The starting design was a 69-residue helical minibinder set against the methylated-DNA--protein-cysteine methyltransferase of ladybird beetles (Coccinellidae). All structures and binding effects were predicted computationally, and none was measured.

Target sequence: MTRVNIVDSSNSKEDEEFIYGVGASEFGQIFLLIDESEVVWYSAFADNINAVTSELNKVKTIWPKASISENNDKIQEIVSIKIFANNTNCLEVKLKGTDFQIAVWKAIANLKEGATASYEDIAKAIGNPKAIRAVASAVTNNKVAYLIPCHRVISKSGGLSKYKWGGQRKMKLLSYEKAI

Starting binder: QNHSPVAGGLTLSQLQAFALEVFLRDQEISSPEDIEEEVANLPPEDLFNTARKMLEEDDDEEKLAILDQ

Backbone model:
């Protein structure tokens, strides 16, 4: 079970040098964007070339001055060994968003494998118990698939809420984690 | 004060009215009364981002154009 450390993004330079690529997993193909220190800045499920191209374009929009190069072998190694290996590896994640969004994503990052939380639970955890709709939207604005485990956030009524990368994938992830 | 834009070219009052209409589209996770309270207390940036995300999920190009001006 990989642990995630969230690093401070306040001093990120505009001309970062990124590596991207795709790696296969049991839950589908993962697009990953890392910096020189292997800190993860972006992650998305992307099962075909059109989806990968779409994610790369989003990354270029978010970081328009960054230099980006492809290295699928390095990304596959991280996916296989650091993300989905049954070990105690730690990955660092850098978040980009509003103070509210970052608070939500940090609260989600505290959810352990096998646990779930409602949007209301997250709103309470960030000290804004009435901001449930805003929390729900921040959850779907997550830029770091799986490592910020928004699939573990479900509706209070017990129904599965929306998942940016597909409801069937959310079900598969939760079942694998024995949360459902 | 309420005449100065706070987000998306909208004043705070305009943004709150806009966001309320959008937030009320989905009452499965919050009651209308809780939605009104949320809208009244959220900072403008969070109102904007939340409303924008909901409209994106609905593919509401007309209302998205209002926010993107």
């Amino acid at each position: 079970m990989t642990r995630v450390n969230i690093v401070d993004s306040s001093n990120s330079k505009e001309d970062e040098e990124f590596i991207y690529g795709v790696g296969a997993s049991e839950f589908g193909q993962i697009f990953l964007l890392i910096d020189e220190s292997e800190v993860v800045w972006y992650s998305a499920f992307a099962d075909n070339i059109n989806a990968v191209t779409s994610e790369l374009n989003k990354v270029k929009t978010i970081w328009p001055k960054a230099s980006i190069s492809e290295n699928n072998d390095k990304i596959q190694e991280i996916v296989s060994i650091k993300i989905f290996a049954n070990n105690t590896n730690c990955l660092e994640v850098k978040l980009k968003g509003t103070d509210f969004q970052i608070a939500v994503w940090k609260a989600i990052a505290n959810l352990k494998e096998g646990a779930t939380a409602s949007y209301e639970d997250i709103a309470k955890a960030i000290g804004n118990p009435k901001a449930i709709r805003a929390v729900a939207s921040a959850v779907t604005n997550n830029k770091v698939a799986y490592l910020i485990p928004c699939h573990r956030v479900i509706s209070k009524s017990g129904g599965l809420s929306k998942y940016k990368w597909g409801g069937q994938r959310k079900m598969k992830l939760l079942s694998y984690e024995k949360a459902i | 004060q309420n005449h100065s834009p706070v987000a998306g070219g909208l004043t705070l009052s305009q943004l709150q009215a806009f966001a309320l209409e959008v937030f009320l589209r989905d009452q499965e996770i919050s009651s209308p009364e809780d939605i009104e309270e949320e809208v009244a207390n959220l900072p403008p940036e969070d109102l904007f981002n939340t409303a924008r995300k909901m409209l994106e999920e609905d593919d509401d190009e007309e209302k998205l154009a209002i926010l993107d001006q």

Below, residues numbered 98 and above belong to the target, and lower numbers to the binder. The binder's first helix, the following loop and its second helix gathered around K130 to A134, where a target loop entered a helix. Its third helix ran past T98, F100, S137, T140 and N141 to K162. Each variant was compared with the template, the best design up to that point.

## Variant 1

The mutations were E38→D, L42→N and E57→S. E38 had hydrogen-bonded to the backbone of I132, R133 and A134, L42 had rested on A134, and E57 had bonded to T140 and K162.

The modelled interface deteriorated sharply, and no reliable binding position emerged. Aspartate keeps glutamate's charge but is one carbon shorter, so it may have fallen short of the backbone, although the other mutations could also be responsible.

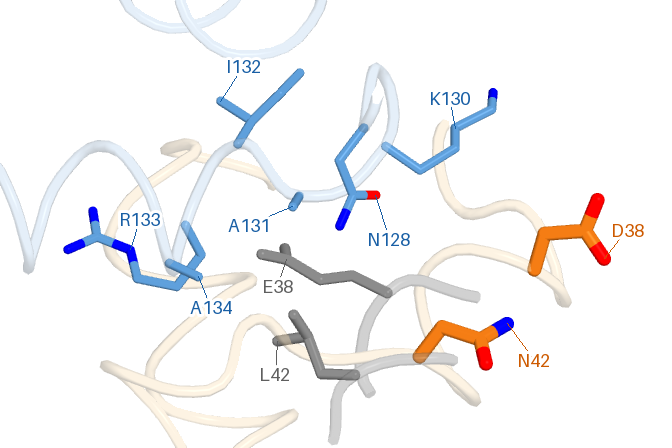
E38→D and L42→N overlaid on the template's pose near target residues K130 to A134, with old side chains gray, new ones orange and the target blue. Here and below, any dashes link polar atoms that lie close in one sampled model; a bond that most other predictions lack is treated as absent in the text.

## Variant 2

This variant combined D34→E, D46→N, N49→T and K53→R. D34 had formed a salt bridge with K130, D46 had touched F100, and N49 had grazed T98, Q101 and N141. K53 had lain along S137 and T140, hydrogen-bonding to N141.

A severe deterioration followed, leaving the modelled interface undefined. Even chemically mild substitutions alter reach and hydrogen-bond geometry, which may have mattered here.

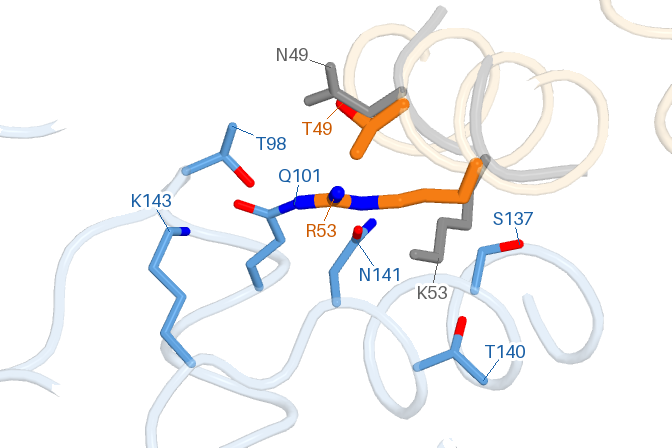
K53→R and N49→T on the template's pose, beside Q101, S137, T140 and N141.

## Variant 3

Next came D26→M, I29→E, E38→R and E45→T. D26 had paired with R133, I29 had contacted Y119, I132 and R133, E38 had held the target backbone, and E45 had touched T98.

The modelled interface deteriorated so far that the binder could not be placed with confidence. Removing one acid and reversing another's charge probably suited the positive K130 and R133 poorly.

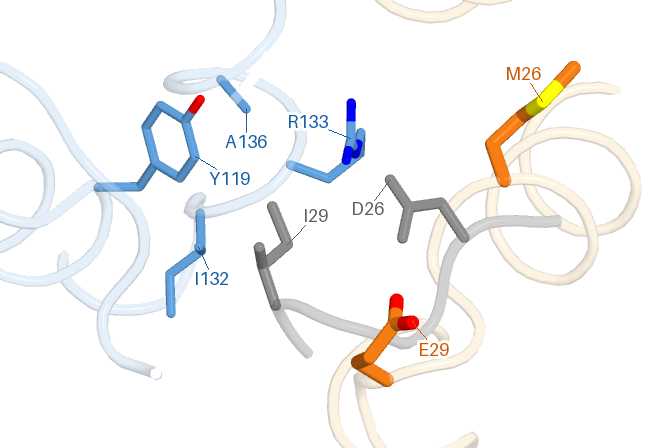
I29→E and D26→M on the template's pose, near Y119, I132 and R133.

## Variant 4

F23→Y and D26→I replaced neighbours of R133, L42→F changed the contact with A134, and K53→L replaced the hydrogen-bond partner of N141.

Again the modelled interface deteriorated greatly, with no dependable pose. Isoleucine and leucine side chains cannot make the polar bonds of D26 and K53, a plausible cost.

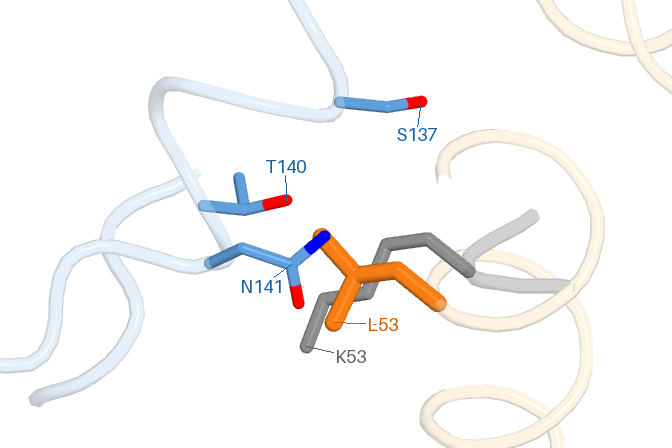
K53→L on the template's pose, facing S137, T140 and N141.

## Variant 5

The mutations were P5→S, L42→I and N49→M. P5 had made no lasting target contact, L42 had rested on A134, and N49 had only skimmed the surface around Q101.

The modelled interface improved, and this variant became the template. I42 now touched A131 as well as A134, whereas S5 stayed free and M49 made only glancing contacts. Elsewhere, R133 lost I29 but gained packing from I35 and hydrogen bonds from S30 and the D26 backbone. I29 also left Y119. Branched isoleucine may have fitted the small alanines better, though no mutation was tested alone.

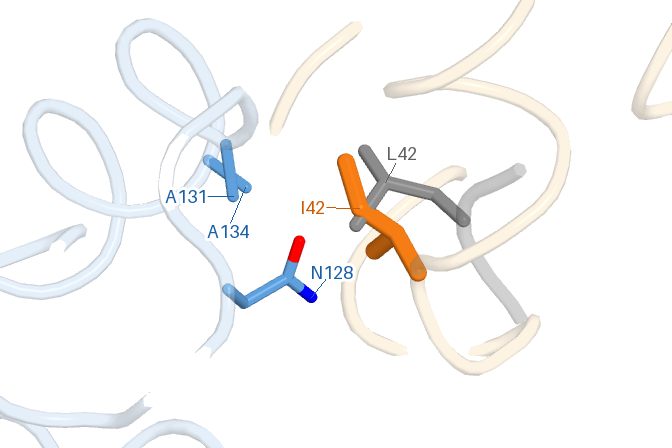
L42→I beside N128, A131 and A134.

## Variant 6

F23→H, P43→V and E45→I were introduced together. F23 had lain against R133, P43 had brushed F100, and E45 had touched T98.

The modelled interface deteriorated heavily, and the binder's position became uncertain. Histidine offers arginine a smaller, more polar ring, and losing proline may have loosened the loop before the third helix.

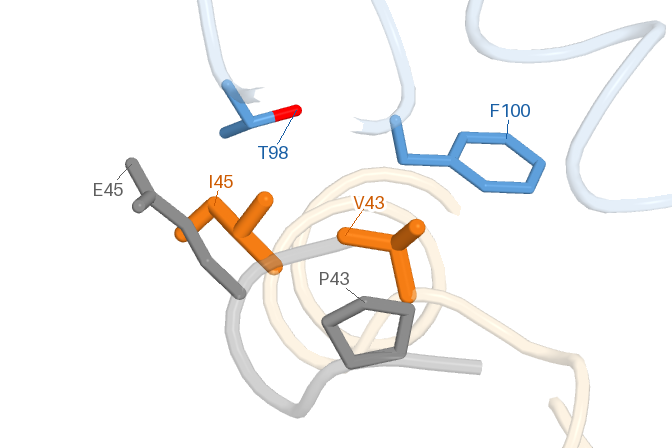
P43→V and E45→I on the template's pose, near T98 and F100.

## Variant 7

This variant carried F23→M, D26→E, D46→L and E57→R. F23 and D26 had flanked R133. In the template, D46 had hydrogen-bonded to T98 and touched F100, while E57 had just reached K162.

No convincing pose was found as the modelled interface deteriorated steeply. Leucine could not preserve the side-chain hydrogen bonding of aspartate, and R57 may have repelled K162.

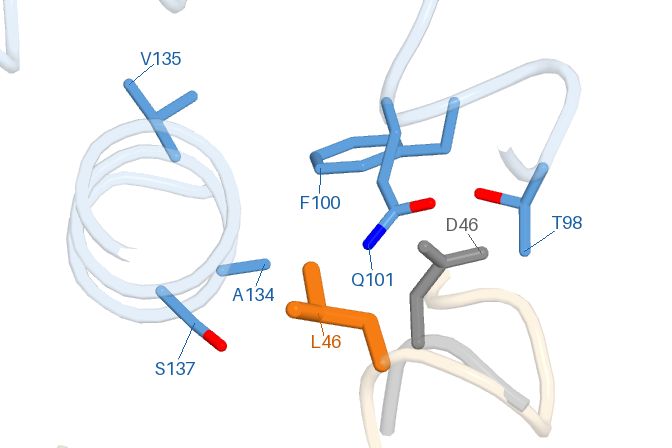
D46→L on the template's pose, near T98, F100 and Q101.

## Variant 8

Here the mutations were I35→Y, E38→N and K53→S. I35 had packed against R133, E38 had combined its backbone bonds with a salt bridge to R133, and K53 had touched T140.

The modelled interface deteriorated, and the binder shifted. Y35 and S53 made no lasting contacts, while N38 bonded to N128 and K130 instead. R133 also lost F23, D26 and S30. New contacts with P129, K130 and A134 apparently did not make up for releasing the arginine.

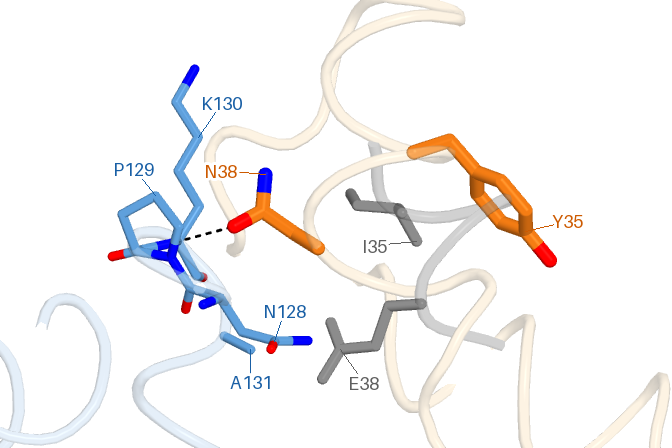
E38→N and I35→Y near N128 to A131, with the old binder laid onto the new pose.

## Variant 9

I29→L altered a contact with I132, and D34→I and E37→M replaced acids beside K130. T50→S trimmed a residue nestled against R133, A134 and S137.

The result was a large deterioration of the modelled interface, without a trustworthy pose. Losing negative charge around K130, including the D34 salt bridge, was one likely contributor.

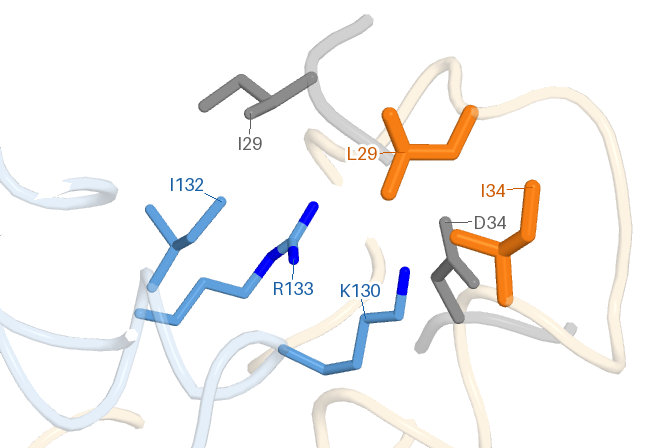
I29→L and D34→I on the template's pose, near K130, I132 and R133.

## Variant 10

P43→L, T50→F and K53→L changed residues that had, respectively, brushed F100, sat against the helix bearing R133 and S137, and touched T140.

The modelled interface deteriorated drastically, and no pose was credible. A phenyl ring may simply have been too large for the space threonine occupied.

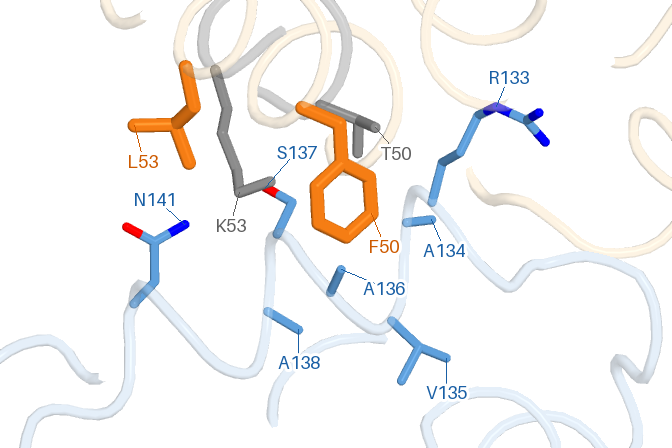
T50→F and K53→L on the template's pose, against R133, A134, S137 and N141.

## Variant 11

The mutations were F23→Y at R133, E37→Y at K130, E38→V at the backbone of I132 to A134, and K53→Y at T140.

Once more the modelled interface deteriorated badly, leaving the placement unresolved. Valine's side chain can neither accept hydrogen bonds nor pair with arginine, and the added tyrosines may have caused crowding.

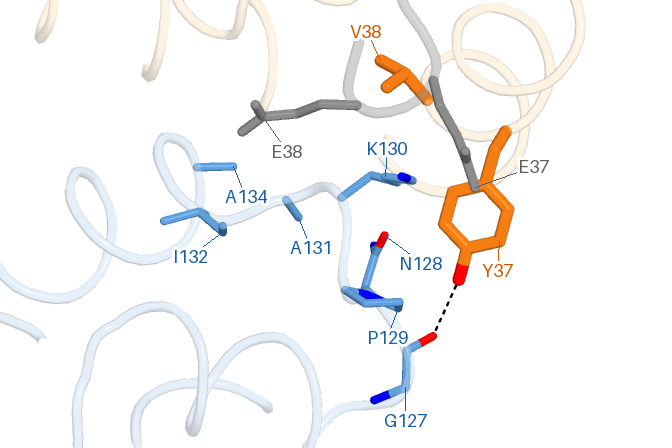
E38→V and E37→Y near target residues N128 to I132 and A134.

## Variant 12

This variant combined D26→N, E38→L and K53→Q. D26 had bonded to R133 through its own backbone, E38 had bonded to R133 and the surrounding backbone, and K53 had touched T140.

The modelled interface deteriorated markedly. L38 still lay on K130 and A131 but made no polar bonds, and N26, S30 and I35 all left R133. Q53 gained hydrogen bonds to S137 and T140, and E57 paired with R133, evidently without compensating. The contrast suggested that position 38 needed its carboxylate as well as its bulk.

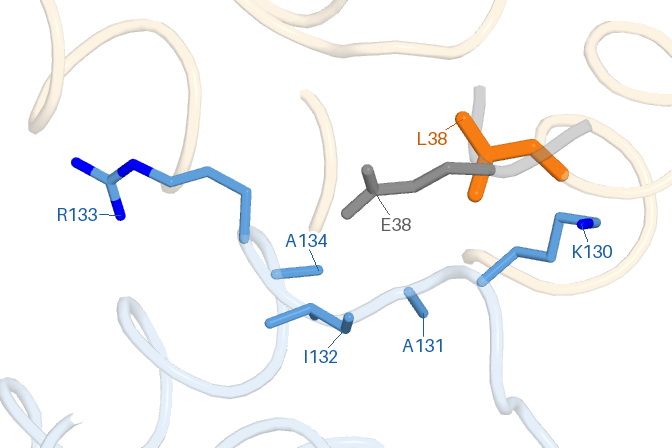
E38→L beside target residues K130 to A134.

## Variant 13

T11→S, I29→N, E45→A and K53→N were made together. T11 had lacked a stable target contact, while I29 had touched I132, E45 had touched T98, and K53 had touched T140.

These mutations improved the modelled interface and were carried into the template. N53 hydrogen-bonded to S137, including its backbone, and to N141. S11 and N29 made no lasting contacts, and A45 only grazed T98. A short amide, able to donate and accept hydrogen bonds, probably suited this polar patch, though its contribution was not isolated.

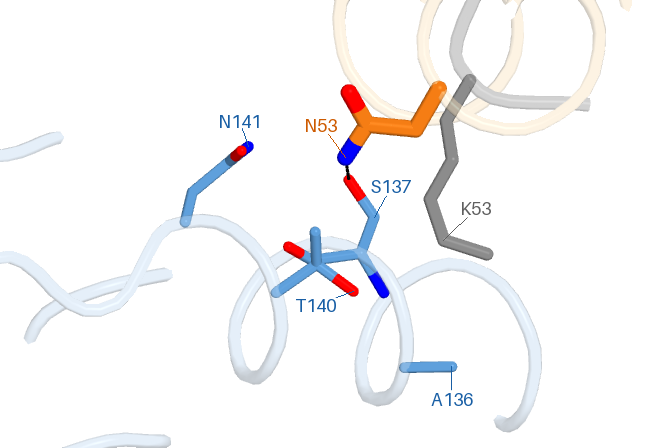
K53→N beside A136, S137, T140 and N141.

## Variant 14

The mutations were E38→Y, M49→W and M54→Q. E38 had retained its bonds around R133, M49 had by now settled against Q101, and M54 had lain on R133.

The modelled interface deteriorated profoundly, with no secure pose. Tyrosine presumably could not reproduce the carboxylate's bonds, and tryptophan may have crowded Q101.

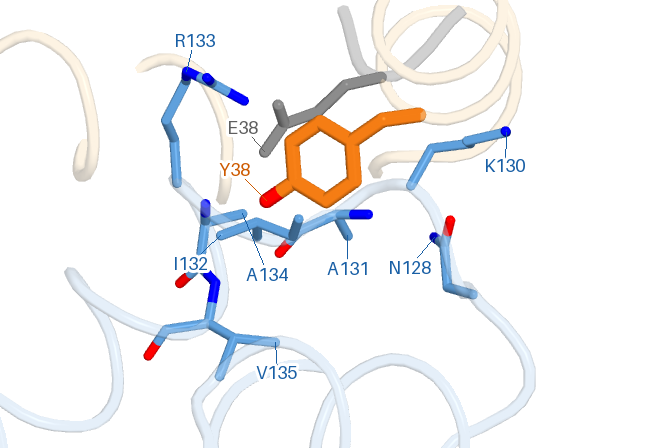
E38→Y on the template's pose, near target residues K130 to A134.

## Variant 15

F23→W, D26→S, E28→L and M54→L all changed neighbours of R133. F23 and M54 had packed against it, D26 had formed a salt bridge and a backbone hydrogen bond, and E28 had skimmed it.

A major deterioration of the modelled interface left the binding position in doubt. Removing acids while reshaping the nonpolar contacts probably disrupted the arginine's surroundings.

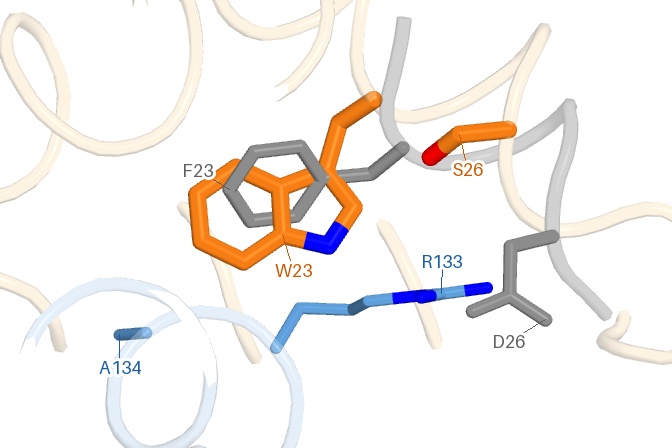
F23→W and D26→S on the template's pose, beside R133 and A134.

## What the predictions favor

Variant 13 was the best design overall, carrying P5→S, T11→S, I29→N, L42→I, E45→A, N49→M and K53→N. Its modelled interface was greatly improved over the start and was predicted with confidence.

Final binder: QNHSSVAGGLSLSQLQAFALEVFLRDQENSSPEDIEEEVANIPPADLFMTARNMLEEDDDEEKLAILDQ

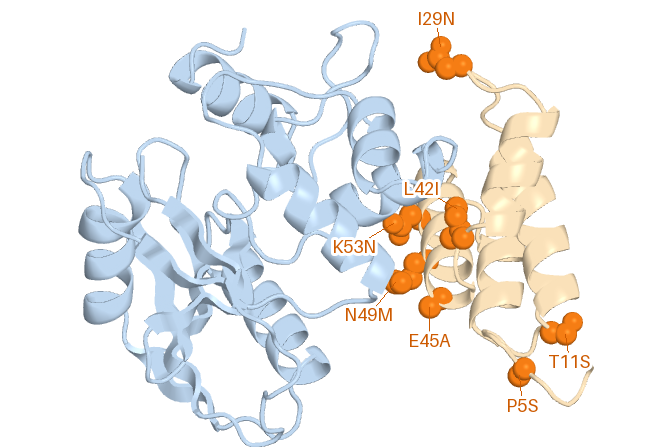
The final complex, with the target pale blue, the binder pale orange and mutated side chains as orange spheres.

The predictions favor a binder that surrounds the target's R133, with nonpolar packing from F23, I35 and M54, an acid at 26 and a hydrogen bond from S30. Glutamate at 38 appears central, pairing with R133 and probably accepting hydrogen bonds from backbone amides exposed at the start of the target helix. Every variant replacing it fared worse, although each carried other mutations.

Around this core, the models favor acids at 34 and 37 beside K130, and at 57 beside K162. They place isoleucine at 42 over A131 and A134, aspartate at 46 by T98 and F100, and methionine at 49 against Q101. A compact threonine at 50 and asparagine at 53 suit the helix face bearing S137 and N141. The predictions argue against stripping negative charge from around K130 and R133, or putting bulky rings where small side chains meet the target helix.